Engineer: The site on this bacterial GGDEF domain-containing protein mixes greasy side chains with charged ones, across helices, strands and loops. How does a 75-residue helical minibinder cover the first kind without stranding the second?

The target sequence: MAQIANLECFKLLIKHEIGELKRIKKDLNLDEHIPGVDNFSIVLLYSEFSLKDYLQSVVSSMRASDIIATLDNFILCLLPGTDKEGGIHLAEGIKDFLGERGYYIVITYPEDGSSYEELMASLELYSSSKGKRVPAL

The starting binder: NNEEATLKEAILEMNRHSFLALDAYLQELAKRKGVSGKTRADIERRIARLREMAENMELSDVILAARKKVKKMID

Folding the sequences together gives this model.
């Protein structure tokens, strides 16, 4: 089952994963893309309903390497080794529980940015283009 | 403290996932048809290096990294 982190730990873990993936590939002299290995996705979900009723079910259905944080009505998921299609698949599986006004945004390393700052810029771009609110990360 | 323990466990699980996935990829690469003996030996050396990195990371480096990150959060 996934681990629950506070928001500050969640942000630090994103930065750690970027650095770790770069370090491992450099140390092994690997310059190719390895789908399912050298990527991760961040899935941001907004629920119009209280999270208390179903958060534990989401947590227990996820992998031990996955990280979940909550902020207000947002669920934030960090999914190591998950490409954008995998992140969307997870979000679509949860979508019906978010309510009619619920939404999700998927950001994927390295497709949407090669640094923490670039990923956050992509999150802002996606939220702006959809007219949706996102938590400050 | 609780934040340090959370970061330590999360980092260990994330790193274990990455090392296991990459180890599996490299082993599959070594088994591909047409791989020369020289190429296979090179891949096996990378697997050995990866496993060395995994062993070294599990004990002290992960604990130290978690403590540094908690300190930054407090500061």
């Amino acid at each position: 089952m996934a681990q629950i982190a506070n928001l500050e730990c969640f942000k630090l873990l994103i930065k750690h994963e970027i650095g770790e993936l770069k370090r491992i590939k450099k140390d092994l002299n690997l310059d190719e893309h390895i789908p399912g290995v050298d990527n991760f996705s961040i899935v941001l979900l907004y629920s119009e309903f209280s999270l208390k009723d179903y958060l534990q079910s989401v947590v227990s259905s996820m992998r031990a390497s996955d990280i979940i944080a909550t902020l207000d009505n947002f669920i934030l998921c960090l999914l190591p080794g998950t490409d954008k299609e995998g992140g969307i698949h997870l979000a679509e599986g949860i979508k019906d529980f978010l309510g009619e006004r619920g939404y999700y945004i998927v950001i994927t390393y390295p497709e949407d940015g090669s640094s923490y700052e670039e990923l956050m810029a992509s999150l802002e771009l996606y939220s702006s283009s959809k007219g949706k609110r996102v938590p400050a990360l | 403290n609780n934040e340090e323990a959370t970061l330590k466990e999360a980092i260990l699980e994330m790193n274990r996932h990455s090392f296991l996935a990459l180890d599996a990829y490299l082993q599959e690469l070594a088994k591909r048809k047409g791989v020369s003996g020289k190429t296979r030996a090179d891949i096996e050396r990378r697997i050995a290096r990866l496993r060395e990195m995994a062993e070294n990371m599990e004990l002290s480096d992960v604990i130290l990294a978690a403590r540094k990150k908690v300190k930054k959060m407090i500061d």

Analyst: We can follow that through rounds of substitutions, each made on the best design so far, the incumbent. All structures and binding changes here are computed, and none is confirmed by measurement.

Engineer: Round 1 is L7Y, M14K and A21M, in the binder's first helix. Leu7 touches target Leu13, Ala21 touches target Val37, and Met14 nestles among target Leu13, Glu17, Ile67, Leu78 and Pro80. Is this a downgrade?

Analyst: Yes, a large predicted downgrade, with no reliable pose. Putting lysine's charge in that mostly nonpolar hollow is a plausible cause, though the three changes are not separated.

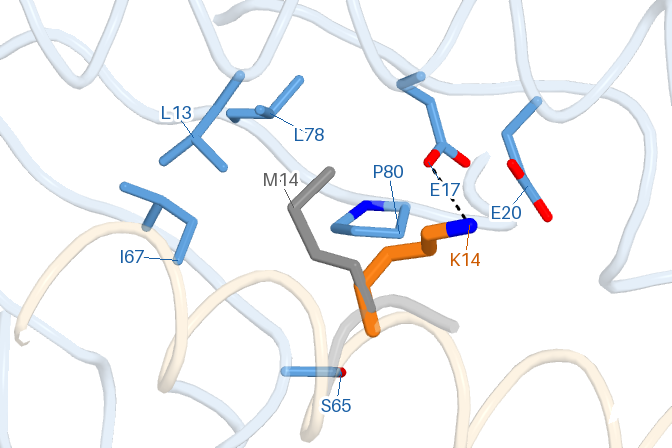
M14K near target Leu13, Glu17, Ile67, Leu78 and Pro80, with the old side chain gray, the new one orange and target residues blue. Dashes in these pictures mark polar contacts in a single prediction; the discussion ignores those that don't recur across predictions.

Engineer: Round 2 is E13H, L50K and M57I. Glu13 meets target Ala64, Leu50 in the second helix meets target Leu28, and Met57 in a loop grazes target Glu20 and Arg23. What happens to binding?

Analyst: It likely drops sharply, and the complex cannot be placed with confidence. Lysine may be a poor substitute for leucine against the greasy target Leu28.

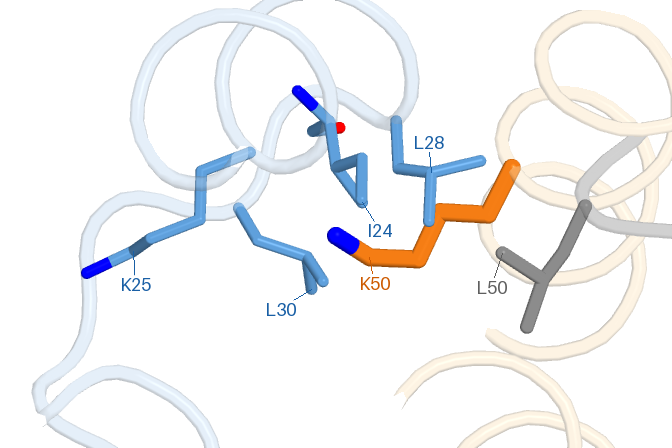
L50K, laid onto the earlier pose, near target Ile24, Leu28 and Leu30.

Engineer: Round 3 is Y25V, R46W and L50I. Tyr25 hydrogen-bonds to target Glu32 and rests on Ile34. Arg46 bonds to the target backbone at Leu28 and Asn29 and touches Leu30, while Leu50 meets target Leu28. Tighter or looser?

Analyst: Far looser in the prediction, again without a trustworthy pose. Valine lacks tyrosine's hydroxyl and tryptophan cannot copy arginine's hydrogen bonding, so lost polar anchors may contribute.

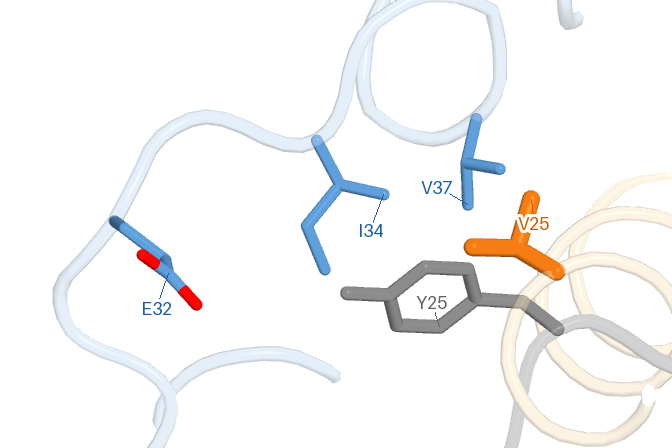
Y25V near target Glu32, Ile34 and Val37.

Engineer: Round 4 is A21R and R49Q. Ala21 touches target Val37, and Arg49 pairs with target Asp27 and leans on Leu28. Does this bring stronger binding?

Analyst: No, predicted binding weakens. Arg21 bonds to the backbone of target Gly36 but sits near the positive target Arg63, and Gln49 gives up the salt bridge. Both electrostatic changes look unfavorable.

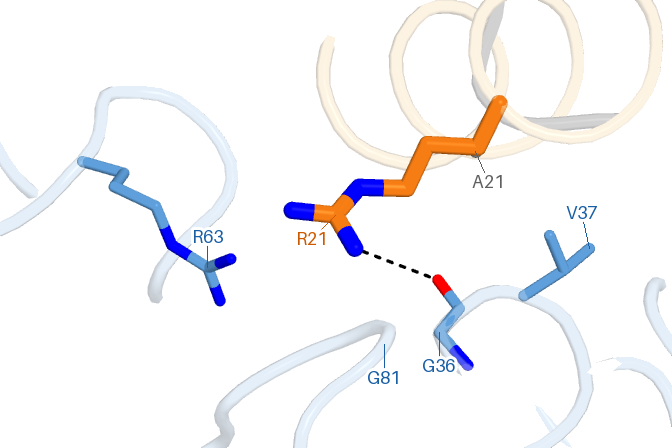
A21R near target Gly36, Val37 and Arg63.

Engineer: Round 5 is E4Y and S18R. Glu4, in the opening loop, has no lasting contact, and Ser18 only brushes target Glu17, Leu21 and Ile24. If the incumbent acquires these, which way would binding move?

Analyst: Upward, most likely, and this becomes the incumbent. Arg18 forms salt bridges with target Glu17 and Glu20 and lies along Ile24, plausibly suiting a patch both acidic and greasy. Tyr4 settles on target Ile4 and Ala5, and binder Ala5 gains a backbone hydrogen bond to target Ile4. Either substitution could account for the gain.

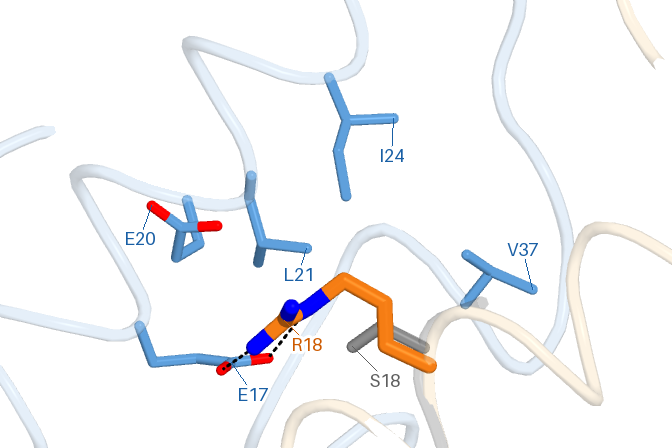
S18R near target Glu17, Glu20, Leu21 and Ile24.

Engineer: Round 6 is I11F and Y25A. Ile11 lies against target Leu13 and His16, and Tyr25 against target Ile34. Does this hurt binding?

Analyst: Yes, badly, by prediction. Phe11 keeps the same neighbors, but Ala25 hardly reaches target Ile34. Losing the ring is the more visible explanation, although phenylalanine could also fit poorly.

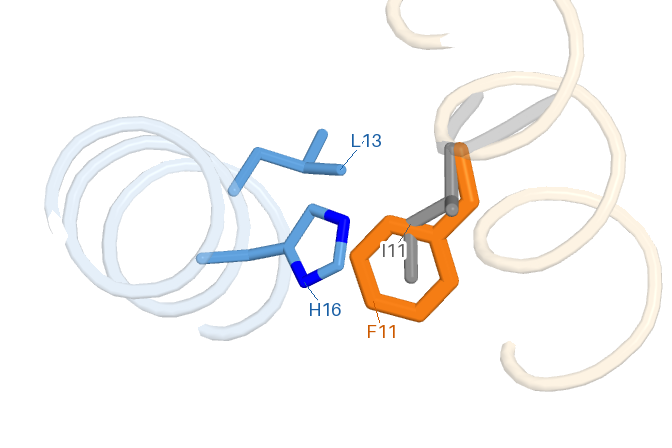
I11F beside target Leu13 and His16.

Engineer: Round 7 is H17F, D23L and R67M. His17 hydrogen-bonds to target Arg63 and touches Ser65. Neither Asp23 nor Arg67, in the third helix, holds a steady contact. Should we count this a downgrade?

Analyst: No, it is a large predicted upgrade and the new incumbent. Phe17 spreads over target Arg63, Ser65, Pro80 and Gly81, suggesting that broad ring packing outweighs one hydrogen bond. Leu23 stays off the target, Met67 skims target Leu28, and binder Arg32 gains a salt bridge to target Glu32. The credit belongs to the set.

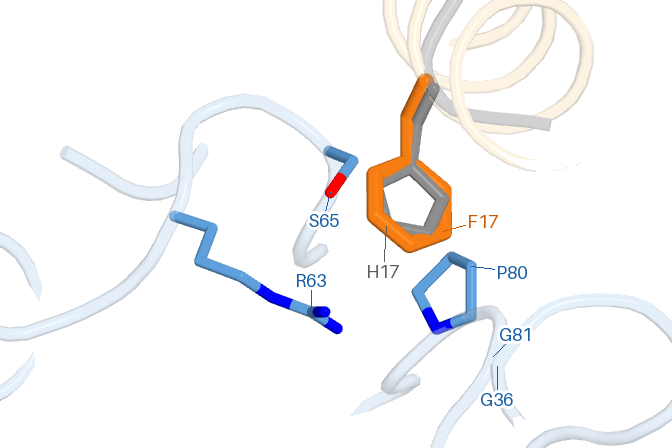
H17F near target Arg63, Ser65, Pro80 and Gly81.

Engineer: Round 8 is K38L and A41E, second-helix positions with no stable target contact. What happens to binding?

Analyst: It likely falls a long way. Neither new residue reaches the target, yet binder Arg32 loses its bridge to target Glu32, and Tyr25 and Leu7 each lose some packing. The effect seems indirect, and the contacts do not reveal its cause.

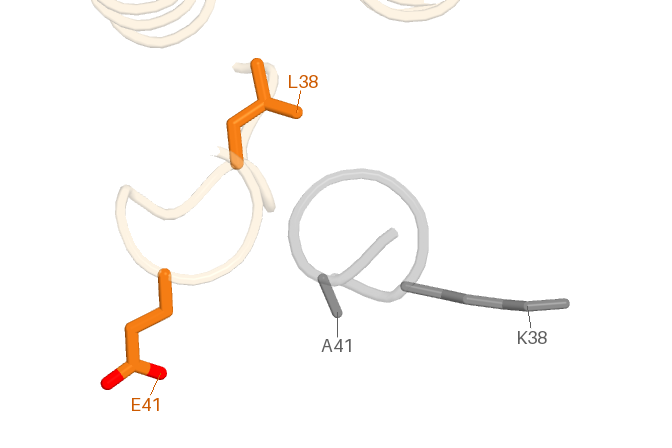
K38L and A41E, with the old binder laid onto the new pose and no target residue close enough to draw.

Engineer: Round 9 is E13K and D61N. Glu13 touches target Gln3 and Ala64, and Asp61 in the third helix forms a salt bridge with target Arg23. Tighter or looser?

Analyst: Neither, really, in the model, so the incumbent stays. Lys13 still touches target Gln3, and Asn61 hydrogen-bonds to target Arg23. Neither negative charge appears essential.

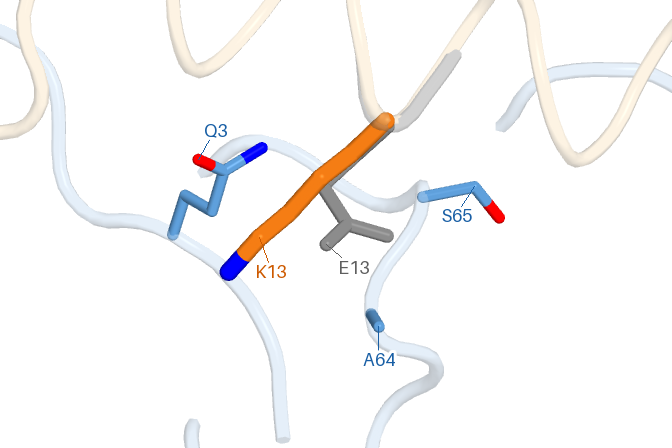
E13K near target Gln3, Ala64 and Ser65.

Engineer: Round 10 is Y4E, F17H and R18H. Tyr4 covers target Ile4 and Ala5, Phe17 spans target Arg63, Ser65, Pro80 and Gly81, and Arg18 bridges target Glu17 and Glu20. Is binding stronger?

Analyst: No, it is expected to weaken. Glu4 loses hold of the target, His17 keeps only target Ser65 and Pro80, and His18 offers one hydrogen bond to target Glu17 in place of two salt bridges. The losses may well add up.

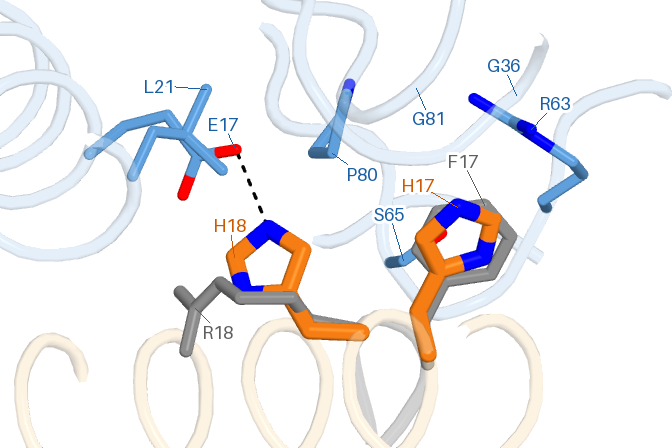
F17H and R18H near target Glu17, Leu21, Ser65 and Pro80.

Engineer: Round 11 is E9T and R16N, in the first helix. Glu9 just grazes target Gln3, and Arg16 has no regular partner. Which way would these move the incumbent's binding?

Analyst: Downward, most likely. The new residues engage no more than the old, while binder Tyr4 and Ala5 lose packing. Threonine and asparagine are weaker helix formers, which might matter, but the local contacts give no answer.

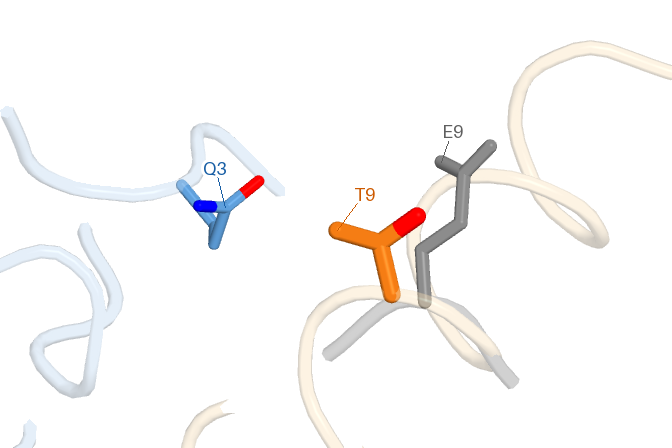
E9T beside target Gln3.

Engineer: Round 12 is I11P and K68E. Ile11 touches target Leu13 and His16, and Lys68 in the third helix rests on target Leu28. Does this hurt?

Analyst: Yes, it hurts predicted binding. Pro11 keeps both neighbors, but binder Met14 slips off target Leu13, and Glu68 barely reaches target Asp27 and Leu28. Proline may distort the helix, and the two acids may repel.

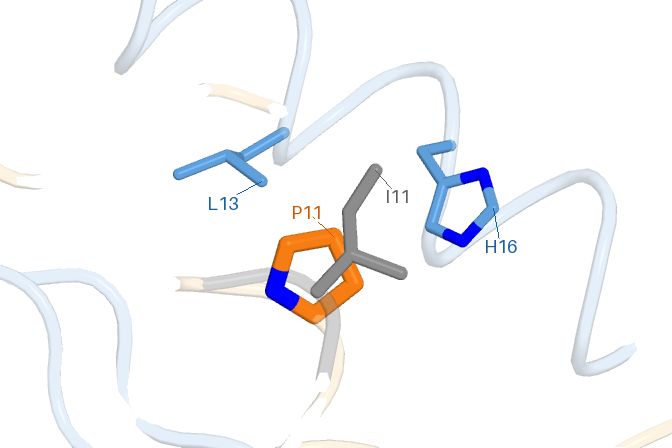
I11P beside target Leu13 and His16.

Engineer: Round 13 is A5V, E9K and E13K. Binder Ala5 touches target Gln3 and shares a backbone bond with target Ile4. Glu9 skims target Gln3, and Glu13 meets target Gln3 and Ala64. Is this a downgrade?

Analyst: No, essentially a lateral move in the prediction, and it is not kept. Val5 retains the backbone bond and adds target Ala5, while both lysines stay by target Gln3. This edge seems tolerant of charge reversal.

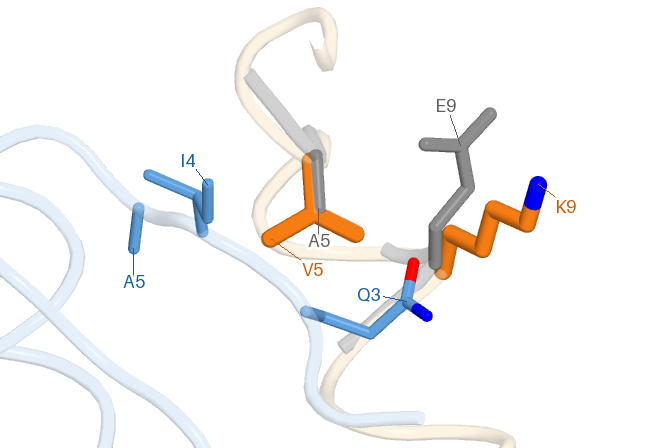
A5V and E9K near target Gln3, Ile4 and Ala5.

Engineer: Round 14 is A5S and A10M. Binder Ala5 has those same contacts, and Ala10 touches target Leu13. What happens to binding?

Analyst: It likely stays put, as does the incumbent. Ser5 adds a hydrogen bond to target Gln3, and Met10 reaches target Gln3, Ala5, Cys9, Leu13 and Ile67. There is apparently room here, but filling it brings no predicted gain in this pairing.

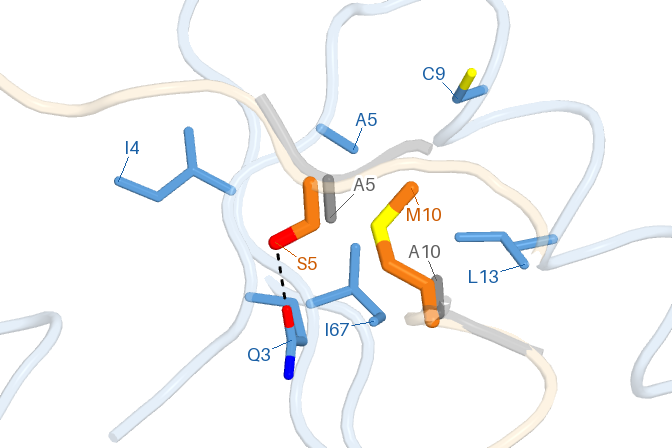
A10M and A5S near target Gln3, Ala5, Cys9, Leu13 and Ile67.

Engineer: Round 15 is L22N, Y25F and D61E. Leu22 sits among target Ile24, Leu28 and Val37, Tyr25 bonds to target Glu32 and covers Ile34, and Asp61 pairs with target Arg23. Tighter or looser?

Analyst: Much looser, by prediction, and no dependable pose emerges. Asparagine would put a polar amide in a greasy cluster, and phenylalanine lacks the hydroxyl for target Glu32. Either might be responsible.

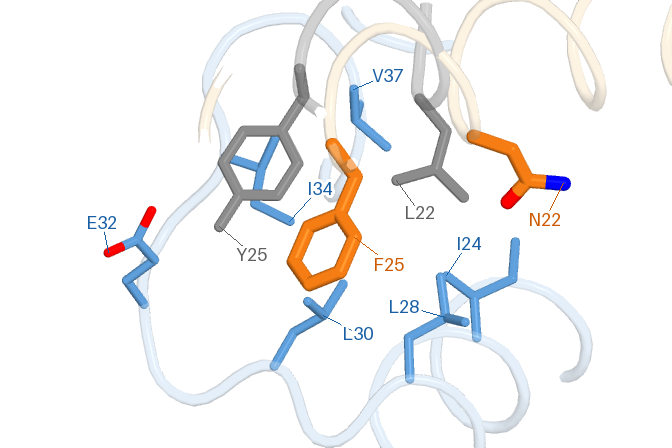
Y25F and L22N, laid onto the earlier pose, near target Ile24, Leu28, Glu32, Ile34 and Val37.

Engineer: Round 16 is E9A and K68I. Glu9 brushes target Gln3, and Lys68 leans on target Leu28. Does binding get stronger?

Analyst: No, predicted binding matches the incumbent, which stays. The backbone of Ala9 bonds to target Gln3, and Ile68 lies against target Asp27 and Leu28, so nonpolar packing may suffice there. Binder Tyr4 loses its contacts with no net cost, which casts doubt on their importance.

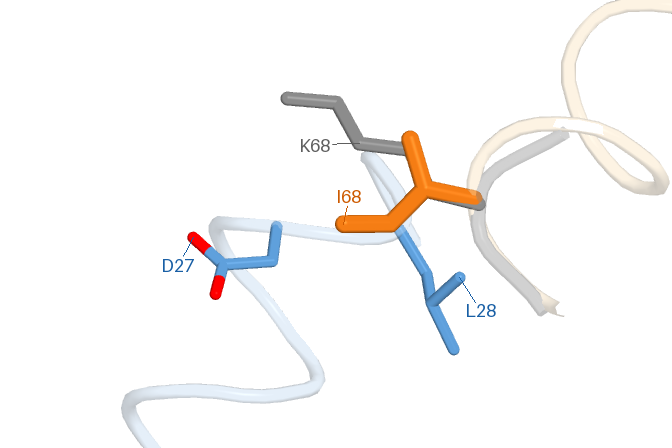
K68I beside target Asp27 and Leu28.

Engineer: Round 17 is A10Q, I11Q and M14L. Ala10 touches target Leu13, Ile11 touches target Leu13 and His16, and Met14 reaches target Leu13, Glu17, Ile67 and Pro80. Where would binding go?

Analyst: Downward, most likely. Gln10 bonds to the backbone of target Ser65 and Gln11 to target His16, but Leu14 keeps only target Pro80. All three leave target Leu13, and the new hydrogen bonds probably do not repay that lost packing.

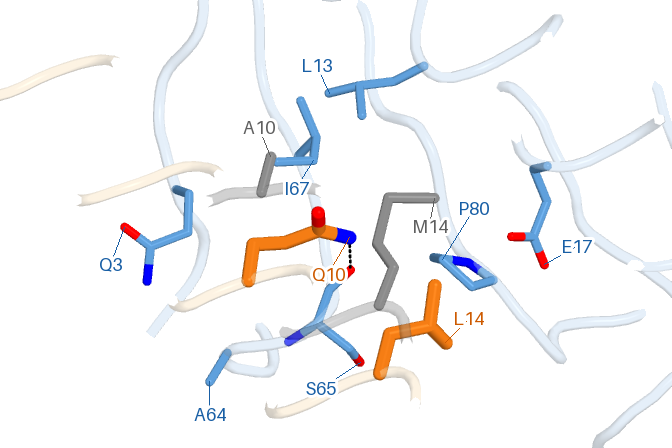
A10Q and M14L near target Leu13, Ser65, Ile67 and Pro80.

Engineer: Round 18 is T6I, F17H and M67R. Thr6 grazes target Cys9, Phe17 covers target Arg63, Ser65, Pro80 and Gly81, and Met67 skims target Leu28. Does this hurt?

Analyst: Yes, heavily in the model, and the pose shifts. Ile6 meets target Ala5 and Cys9, and Arg67 makes no lasting contact. His17 bonds to target Arg63 but leaves Pro80 and Gly81. Both returns to histidine fare worse, which supports Phe17 without isolating it.

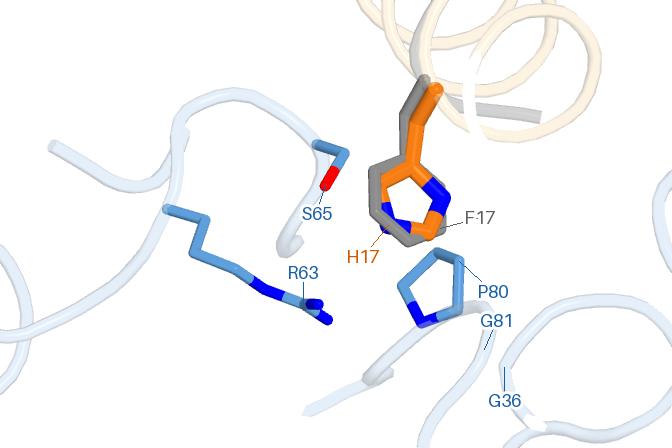
F17H near target Arg63, Ser65, Pro80 and Gly81.

Engineer: Round 19 is E9L, Y25E and K71R. Glu9 brushes target Gln3, and Tyr25 engages target Glu32 and Ile34. Lys71, in the third helix, bonds to the target backbone at Leu28 and Asn29 and touches Leu28 and Leu30. Is this a downgrade?

Analyst: Yes, a predicted downgrade. Leu9 rests on target Gln3, and Arg71 keeps the backbone bonds but leaves target Leu30. Glu25 still touches target Ile34 but loses the bond to Glu32, plausibly because acid now faces acid.

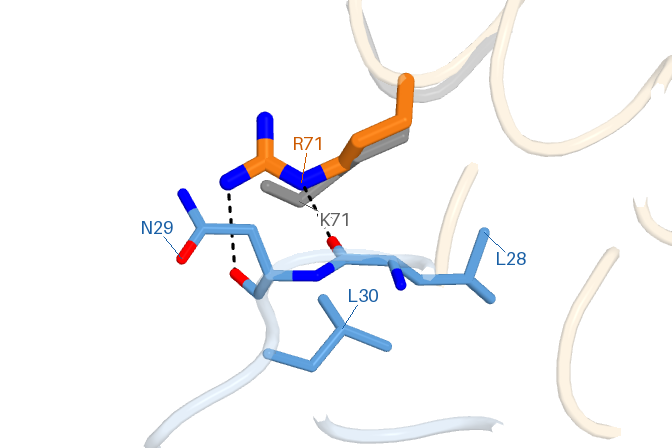
K71R near target Leu28, Asn29 and Leu30.

Engineer: Which design comes out best overall?

Analyst: The round 7 design, carrying E4Y, H17F, S18R, D23L and R67M. It has a confidently modelled interface and is predicted to bind far better than the start.

Its sequence: NNEYATLKEAILEMNRFRFLALLAYLQELAKRKGVSGKTRADIERRIARLREMAENMELSDVILAAMKKVKKMID

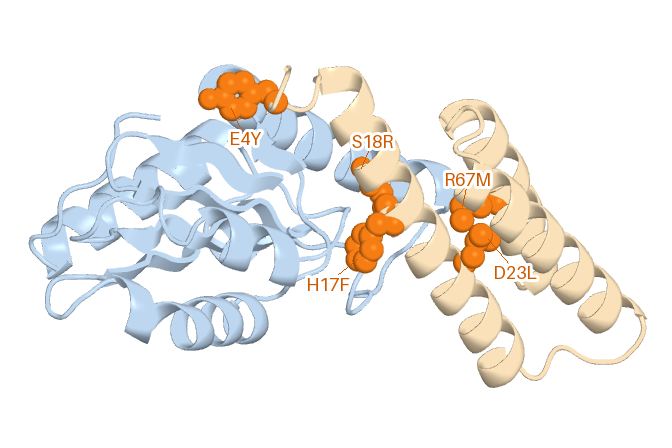
The whole final complex, with the target pale blue, the binder pale orange and side chains that differ from the start as orange spheres.

Engineer: What does this target want from a binder?

Analyst: Since substitutions always come in groups, each preference is an inference. The predictions favor an interface carried by the binder's first helix. It needs nonpolar Leu7, Ile11 and Met14 around target Leu13, a phenyl ring at 17 over target Pro80, and arginine at 18 for target Glu17 and Glu20. Further along, it needs greasy Leu22 against target Ile24, Leu28 and Val37, and Tyr25 by target Glu32 and Ile34. Every variant replacing that tyrosine fares worse.

The third helix adds support, with a hydrogen-bond acceptor at 61 for target Arg23, Leu64 and Lys68 on target Leu28, and Lys71 at the neighboring backbone. Binder positions 5, 10 and 13 tolerate some variety. The predictions discourage charged or polar groups in the greasy patches, like charges facing each other and proline in the first helix. They also caution against assuming that a residue off the interface is free to change.